Student: The target is a MaoC-like domain-containing protein from an Alphaproteobacteria bacterium: MTLNEGFPEELPPLSWTLTQEQINAYAEVAGASDPIHIDPEFAKETPLGGTIGQGFLLFAVMTEQITRGLDHPESWLSDGVLDVRFRAPARPGDRLTMRAVRTVLNQDSSGDAATYEVWCEGPDGQRLIDGTTNIPVGAFD

The starting design is a minibinder of 70 residues: MLLTFEDLKDVVENLKPLADFFKALLSLDSEDWEIVIESVDEDDEDIEVVLKFKNTKTGSSFEIRFYAEK

Structure prediction before any mutation:
Amino acid sequence: MTLNEGFPEELPPLSWTLTQEQINAYAEVAGASDPIHIDPEFAKETPLGGTIGQGFLLFAVMTEQITRGLDHPESWLSDGVLDVRFRAPARPGDRLTMRAVRTVLNQDSSGDAATYEVWCEGPDGQRLIDGTTNIPVGAFD
Amino acid sequence: MLLTFEDLKDVVENLKPLADFFKALLSLDSEDWEIVIESVDEDDEDIEVVLKFKNTKTGSSFEIRFYAEK
Repeated sequence: MTLNEGFPEELPPLSWTLTQEQINAYAEVAGASDPIHIDPEFAKETPLGGTIGQGFLLFAVMTEQITRGLDHPESWLSDGVLDVRFRAPARPGDRLTMRAVRTVLNQDSSGDAATYEVWCEGPDGQRLIDGTTNIPVGAFD
Repeated sequence: MLLTFEDLKDVVENLKPLADFFKALLSLDSEDWEIVIESVDEDDEDIEVVLKFKNTKTGSSFEIRFYAEK
């Protein structure tokens, strides 16, 4: 398998609609149950004006998008780095899309790496999370 | 920004269930992988958190670094 075949120029986007039910289910499983996430009456009175999704719920989905998009996700799991900045909250009802586009691909197998720009698009294309992920080629010739 | 503090509190208080969620989502063997908070750096403008996932049998690891404005 060539380097380009293992690291596509664009990973398949992952889209879904965030719901309060998902936020609540994540809170039960992962313990992320601050009232700003799960209590609409509390959240309504804050400057945010309503409940918001957990940041780590979105990061988890981003890692799912990355690993599902690679032919060999073990490369990312071996020494991968996801480096992202949280920009804005996701809200119940938002249609979200995780995207990843390759910005660097080294064709020399010694020290090769792939770099993707990664982001979560919210309403109107606003980026809620953005950054990069580096994927070493090391276990892969 | 209040989101960052709530996310930090969630991680510190709930690292094990958070880790178990990631392991399930990514189909990682729960016995082989451990997760640690490698660092938390906070200044007046930003919070940076580094989580590291390490495979105790192979030595493989990956990490998530995230930043948020306060």

How does it sit on the target?

Tutor: All the structures and binding effects we discuss are computed predictions, not laboratory measurements. The binder's third strand pairs, backbone to backbone, with the target from Ser78 to Phe86. Alongside it, the binder's helix lays Val11, Leu18, Phe21, Phe22, Leu25 and Leu26 on a largely hydrophobic surface that includes target Tyr26, Phe56, Phe59, Ala60 and Thr63. Binder Trp33 and Phe62 meet target Leu77, and binder Asp46 forms a salt bridge with target Arg85.

Student: Is the first mutation, F66I, likely to hurt the interaction?

Tutor: No, it is predicted to help. Binder Phe66, on the third strand, rests against target Phe56 and Phe59, and isoleucine keeps both partners. Its branched side chain favors strands and may fit more easily beside those rings. Elsewhere, binder Phe21 gains target Leu57 and binder Leu26 gains target Glu64, though the salt bridge is lost. F66I enters the baseline, the best design so far, on which each round builds.

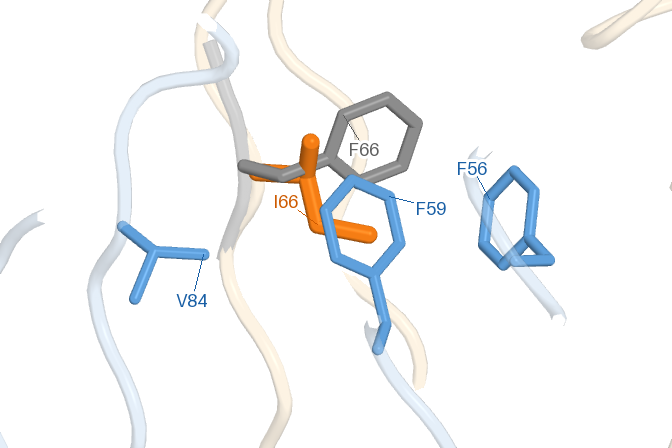
F66I beside target Phe56, Phe59 and Val84, with the old side chain gray, the new one orange and target residues blue. Dashes in these pictures mark polar contacts in a single prediction; the text counts only contacts that most of the models share.

Student: True or false: with V11I+F21Y, the binder no longer binds as well as the baseline.

Tutor: True, it is predicted to bind far less well. On the helix, Ile11 touches target Phe56 as valine did, but Tyr21 keeps only target Tyr26, losing Leu57 and Ala60. The added hydroxyl may suit that nonpolar patch poorly, although the two mutations' effects cannot be separated.

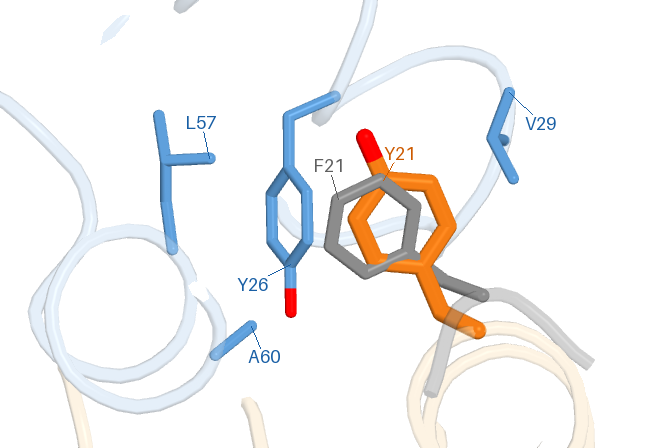
F21Y with target Tyr26, Val29, Leu57 and Ala60.

Student: Predict the consequence of F62I for target engagement.

Tutor: Much weaker engagement is expected. At this third-strand position, both side chains meet target Trp76, Leu77 and Gly80, so the partners alone don't explain the drop. A flat ring may cover that surface better than a short, branched chain.

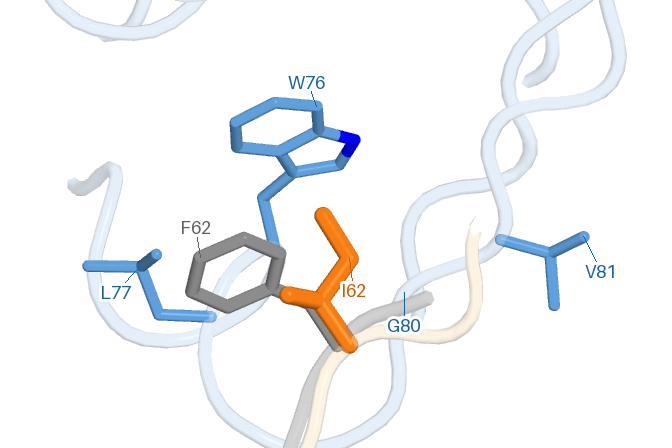
F62I with target Trp76, Leu77, Gly80 and Val81.

Student: Should the D7E variant bind worse than the baseline?

Tutor: Yes, far worse, by prediction. In the baseline, Asp7 on the binder's helix hydrogen-bonds to target His37, whereas glutamate only grazes His37 and Ile52. The charge is unchanged, so the extra length probably puts the carboxylate out of position.

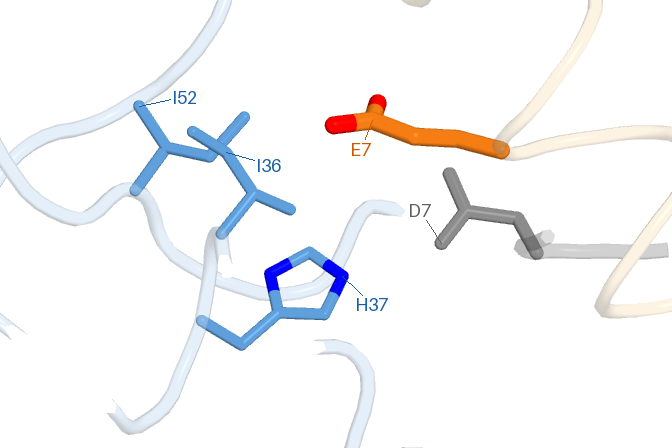
D7E near target Ile36, His37 and Ile52.

Student: Where does Y67T land relative to the baseline?

Tutor: Above it in the predictions. Threonine keeps the third strand's backbone hydrogen bonds to target Val84 and Phe86 but gives up tyrosine's packing against Arg85. Binder Asp46 regains its salt bridge to that arginine. Threonine suits strands, and removing the ring may leave the charges freer to pair. Y67T joins F66I in the baseline.

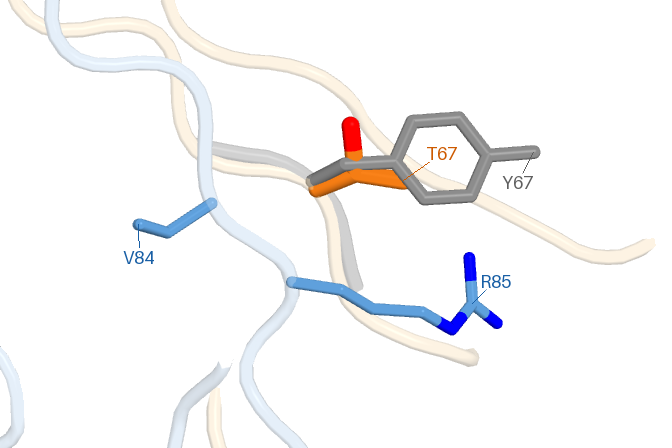
Y67T beside target Val84 and Arg85.

Student: Is F62L likely to hurt the interaction?

Tutor: Yes, it is predicted to hurt. Leucine keeps target Trp76 and Gly80, adds Val81, and trades packing against Leu77 for a backbone hydrogen bond. The binder's helix also loses contacts with target Ala30 and Gly31. As with isoleucine, hydrophobicity alone seems not to replace the ring.

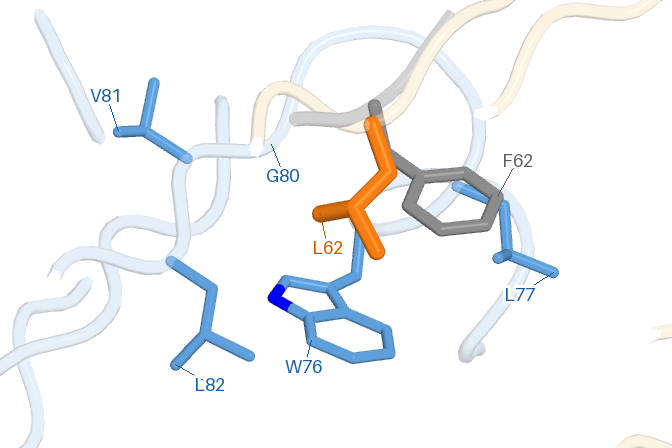
F62L with target Trp76, Leu77, Gly80, Val81 and Leu82.

Student: True or false: with E69S, the binder binds less well than the baseline.

Tutor: True, and the predicted loss is large. Glu69, on the binder's third strand, only brushes target Arg85, while serine hydrogen-bonds to it. That apparent gain doesn't explain the result. Removing a negative charge near the arginine may matter, as may the lost backbone bond between binder Ser61 and target Asp79.

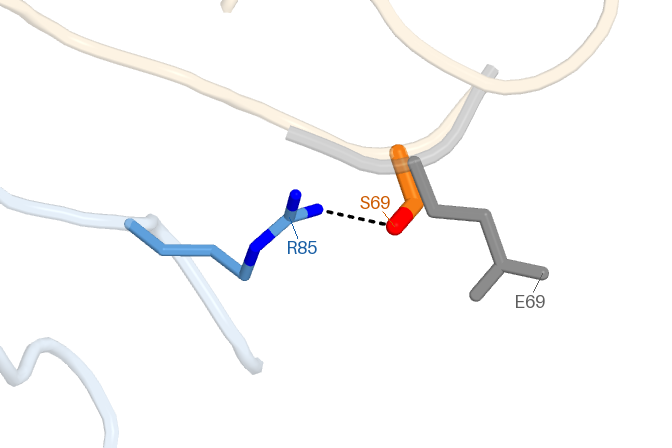
E69S beside target Arg85.

Student: What does T4E do to target engagement?

Tutor: It is expected to weaken it. Thr4 on the binder's helix has no stable target contact, and glutamate reaches target Phe86, which binder Leu3 then loses. A charged side chain may be a poorer neighbor for that ring than leucine.

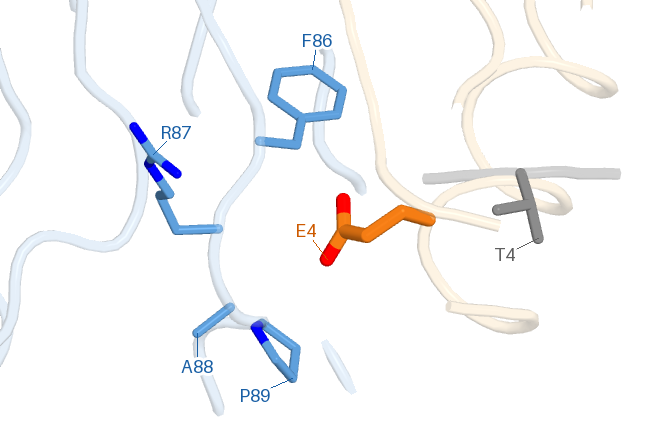
T4E near target Phe86, Arg87, Ala88 and Pro89, with the old binder laid onto the new pose.

Student: Should the W33K variant bind worse than the baseline?

Tutor: Yes, its computed binding is far worse. Trp33, on the binder's first strand, lies against target Leu77, while lysine scarcely reaches Leu77 or Ser78. A thin, charged chain probably cannot replace the broad indole as a cover for leucine. Binder Asn14 also loses its hydrogen bond to target Gly31.

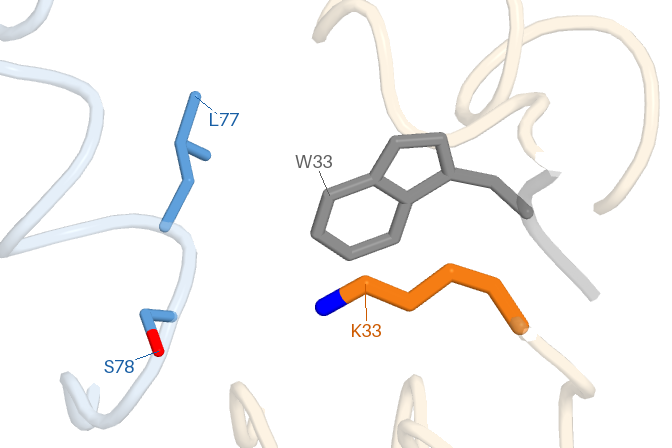
W33K near target Leu77 and Ser78.

Student: Where does F22H land relative to the baseline?

Tutor: Far below it, as modelled. From the binder's helix, Phe22 touches target Phe56, Phe59 and Ala60, and histidine retains only Ala60. The smaller, more polar ring probably leaves this hydrophobic cluster poorly filled.

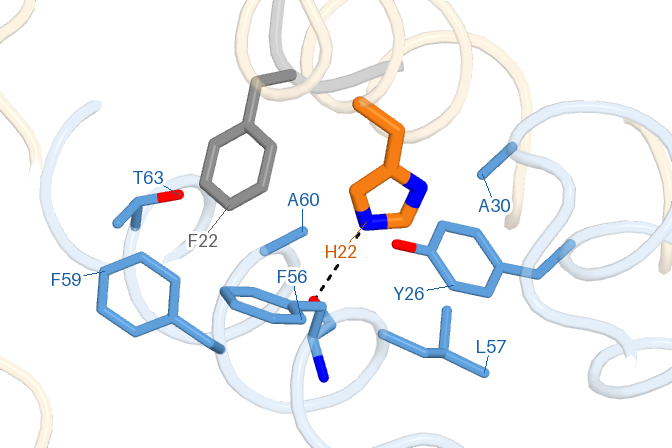
F22H among target residues including Phe56, Phe59, Ala60 and Thr63.

Student: Is D46A likely to hurt the interaction?

Tutor: Yes, it is predicted to hurt badly. Asp46, on the binder's second strand, pairs with target Arg85, whereas alanine makes no lasting contact. Binder Glu69 forms a salt bridge to the arginine instead, but apparently cannot compensate, which suggests that the placement of the charge matters.

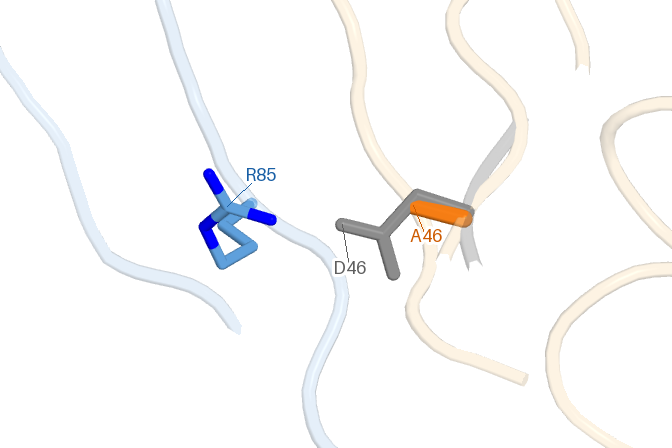
D46A near target Arg85.

Student: True or false: with S60K+F62L, the binder no longer matches the baseline.

Tutor: True, it is expected to bind less well. On the third strand, Lys60 touches target Ser78 as serine did, and Leu62 keeps the ring's partners while adding target Val81. Binder Phe22, however, loses target Phe56. F62L is unfavorable alone, so it may account for the decline, and S60K does not rescue it.

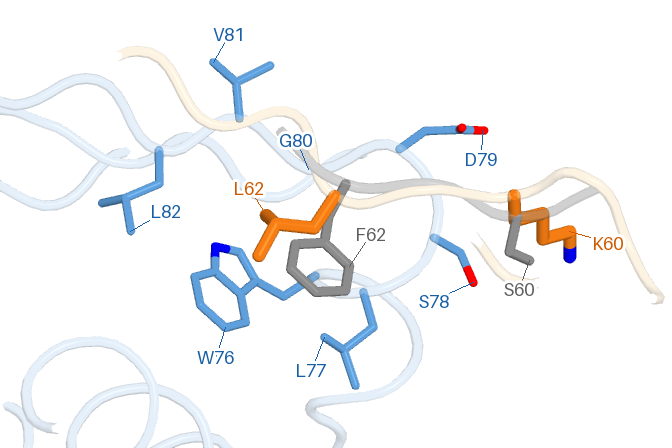
S60K+F62L along the target stretch from Trp76 to Leu82.

Student: Predict the consequence of L3F for target engagement.

Tutor: Essentially no change is predicted. This binder loop residue keeps target Phe86 and exchanges Phe59 for Phe56. One hydrophobic contact seems to stand in for another, and the baseline keeps Leu3.

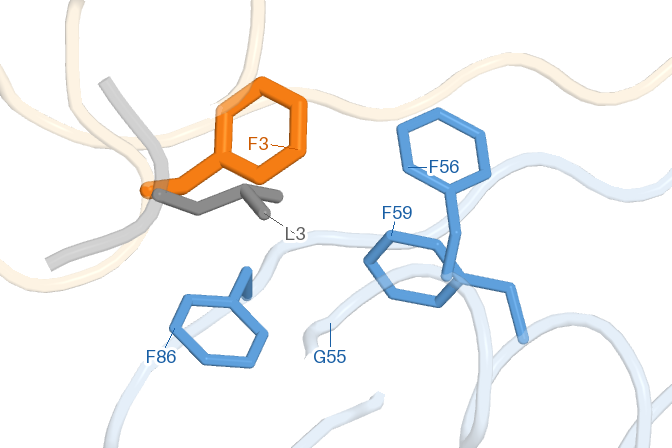
L3F with target Gly55, Phe56, Phe59 and Phe86.

Student: Should the L18K+L26M variant bind worse than the baseline?

Tutor: No, it is predicted to bind better. On the binder's helix, Leu18 touches target Phe56, while lysine lies against target Ala30 and hydrogen-bonds to its backbone. Binder Met26 keeps leucine's contacts with target Thr63 and Thr67 and swaps Glu64 for Trp76.

Lysine offers a nonpolar stem with a hydrogen-bonding tip, and flexible methionine often sits well against aromatic rings. Either could help, and this round doesn't separate them. Both enter the baseline.

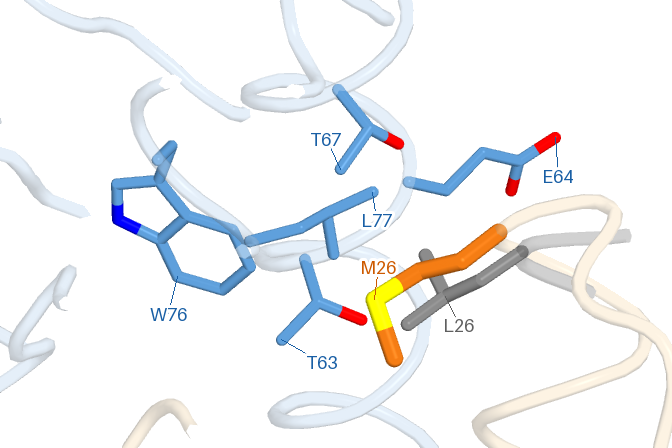
L26M with target Thr63, Glu64, Thr67, Trp76 and Leu77.

Student: Where does L25R+S61A land relative to the baseline?

Tutor: Far below it in the predictions. Leu25 on the binder's helix touches target Ala60, Val61 and Glu64. Arginine forms a salt bridge with Glu64 but leaves the other two. On the third strand, Ala61 keeps serine's backbone pairing with target Asp79 and loses that with Ser78. Either loss could contribute.

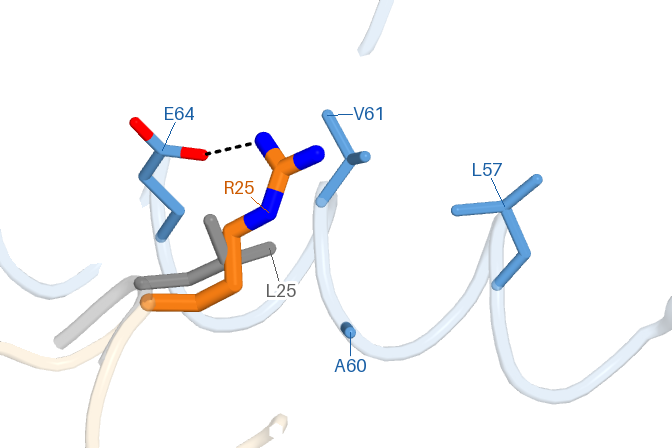
L25R with target Leu57, Ala60, Val61 and Glu64.

Student: Is L25R alone likely to hurt the interaction?

Tutor: Yes, it is predicted to hurt, though less than the pair. Arginine again gives up target Ala60 and Val61 for the salt bridge with Glu64, suggesting that nonpolar packing is worth more here. The comparison also implies that S61A adds a cost, at least alongside arginine.

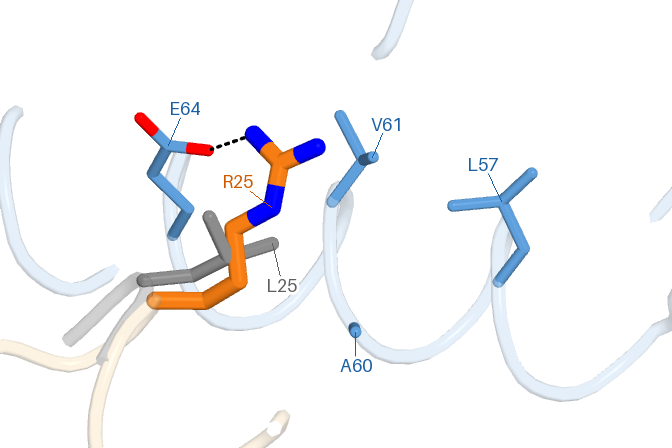
L25R beside target Leu57, Ala60, Val61 and Glu64.

Student: Which design comes out best overall?

Tutor: The one carrying F66I+Y67T+L18K+L26M. It is predicted to bind far better than the start, and its interface is modelled with confidence. Its sequence is: MLLTFEDLKDVVENLKPKADFFKALMSLDSEDWEIVIESVDEDDEDIEVVLKFKNTKTGSSFEIRITAEK

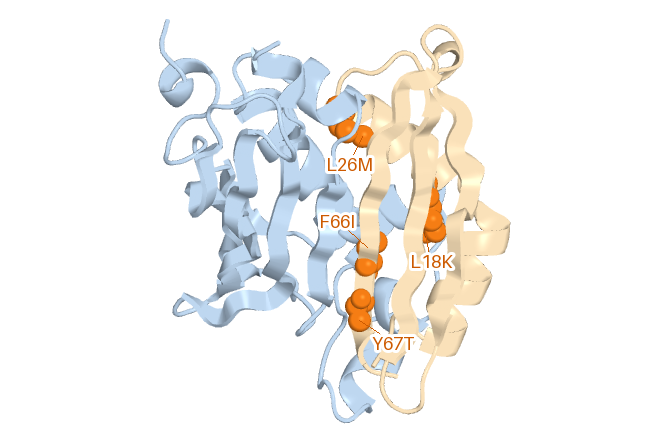
The final complex, with the target pale blue, the binder pale orange and side chains that differ from the start as orange spheres.

Student: What does this target want from a binder?

Tutor: The predictions favor a strand paired with the target from Ser78 to Phe86, beside a helix covering the hydrophobic surface around target Phe56 and Ala60. On the binder's strand, they favor branched Ile66 and Thr67, serine at 61, and an aromatic Phe62, which joins binder Trp33 against target Leu77.

On the binder's helix, they favor nonpolar Phe21, Phe22 and Leu25, with Lys18 and Met26 as a pair, though the case for Phe21 rests on a double mutation. Binder Asp7 and Asp46 supply short acidic side chains near target His37 and Arg85, respectively. Binder Glu69 is best kept, and position 3 accepts leucine or phenylalanine.

The predictions disfavor putting polar or charged groups into the hydrophobic contacts, replacing the rings at binder positions 22, 33 and 62, lengthening Asp7 or removing Asp46. A new hydrogen bond or salt bridge does not by itself improve predicted binding, especially when packing is lost to make it.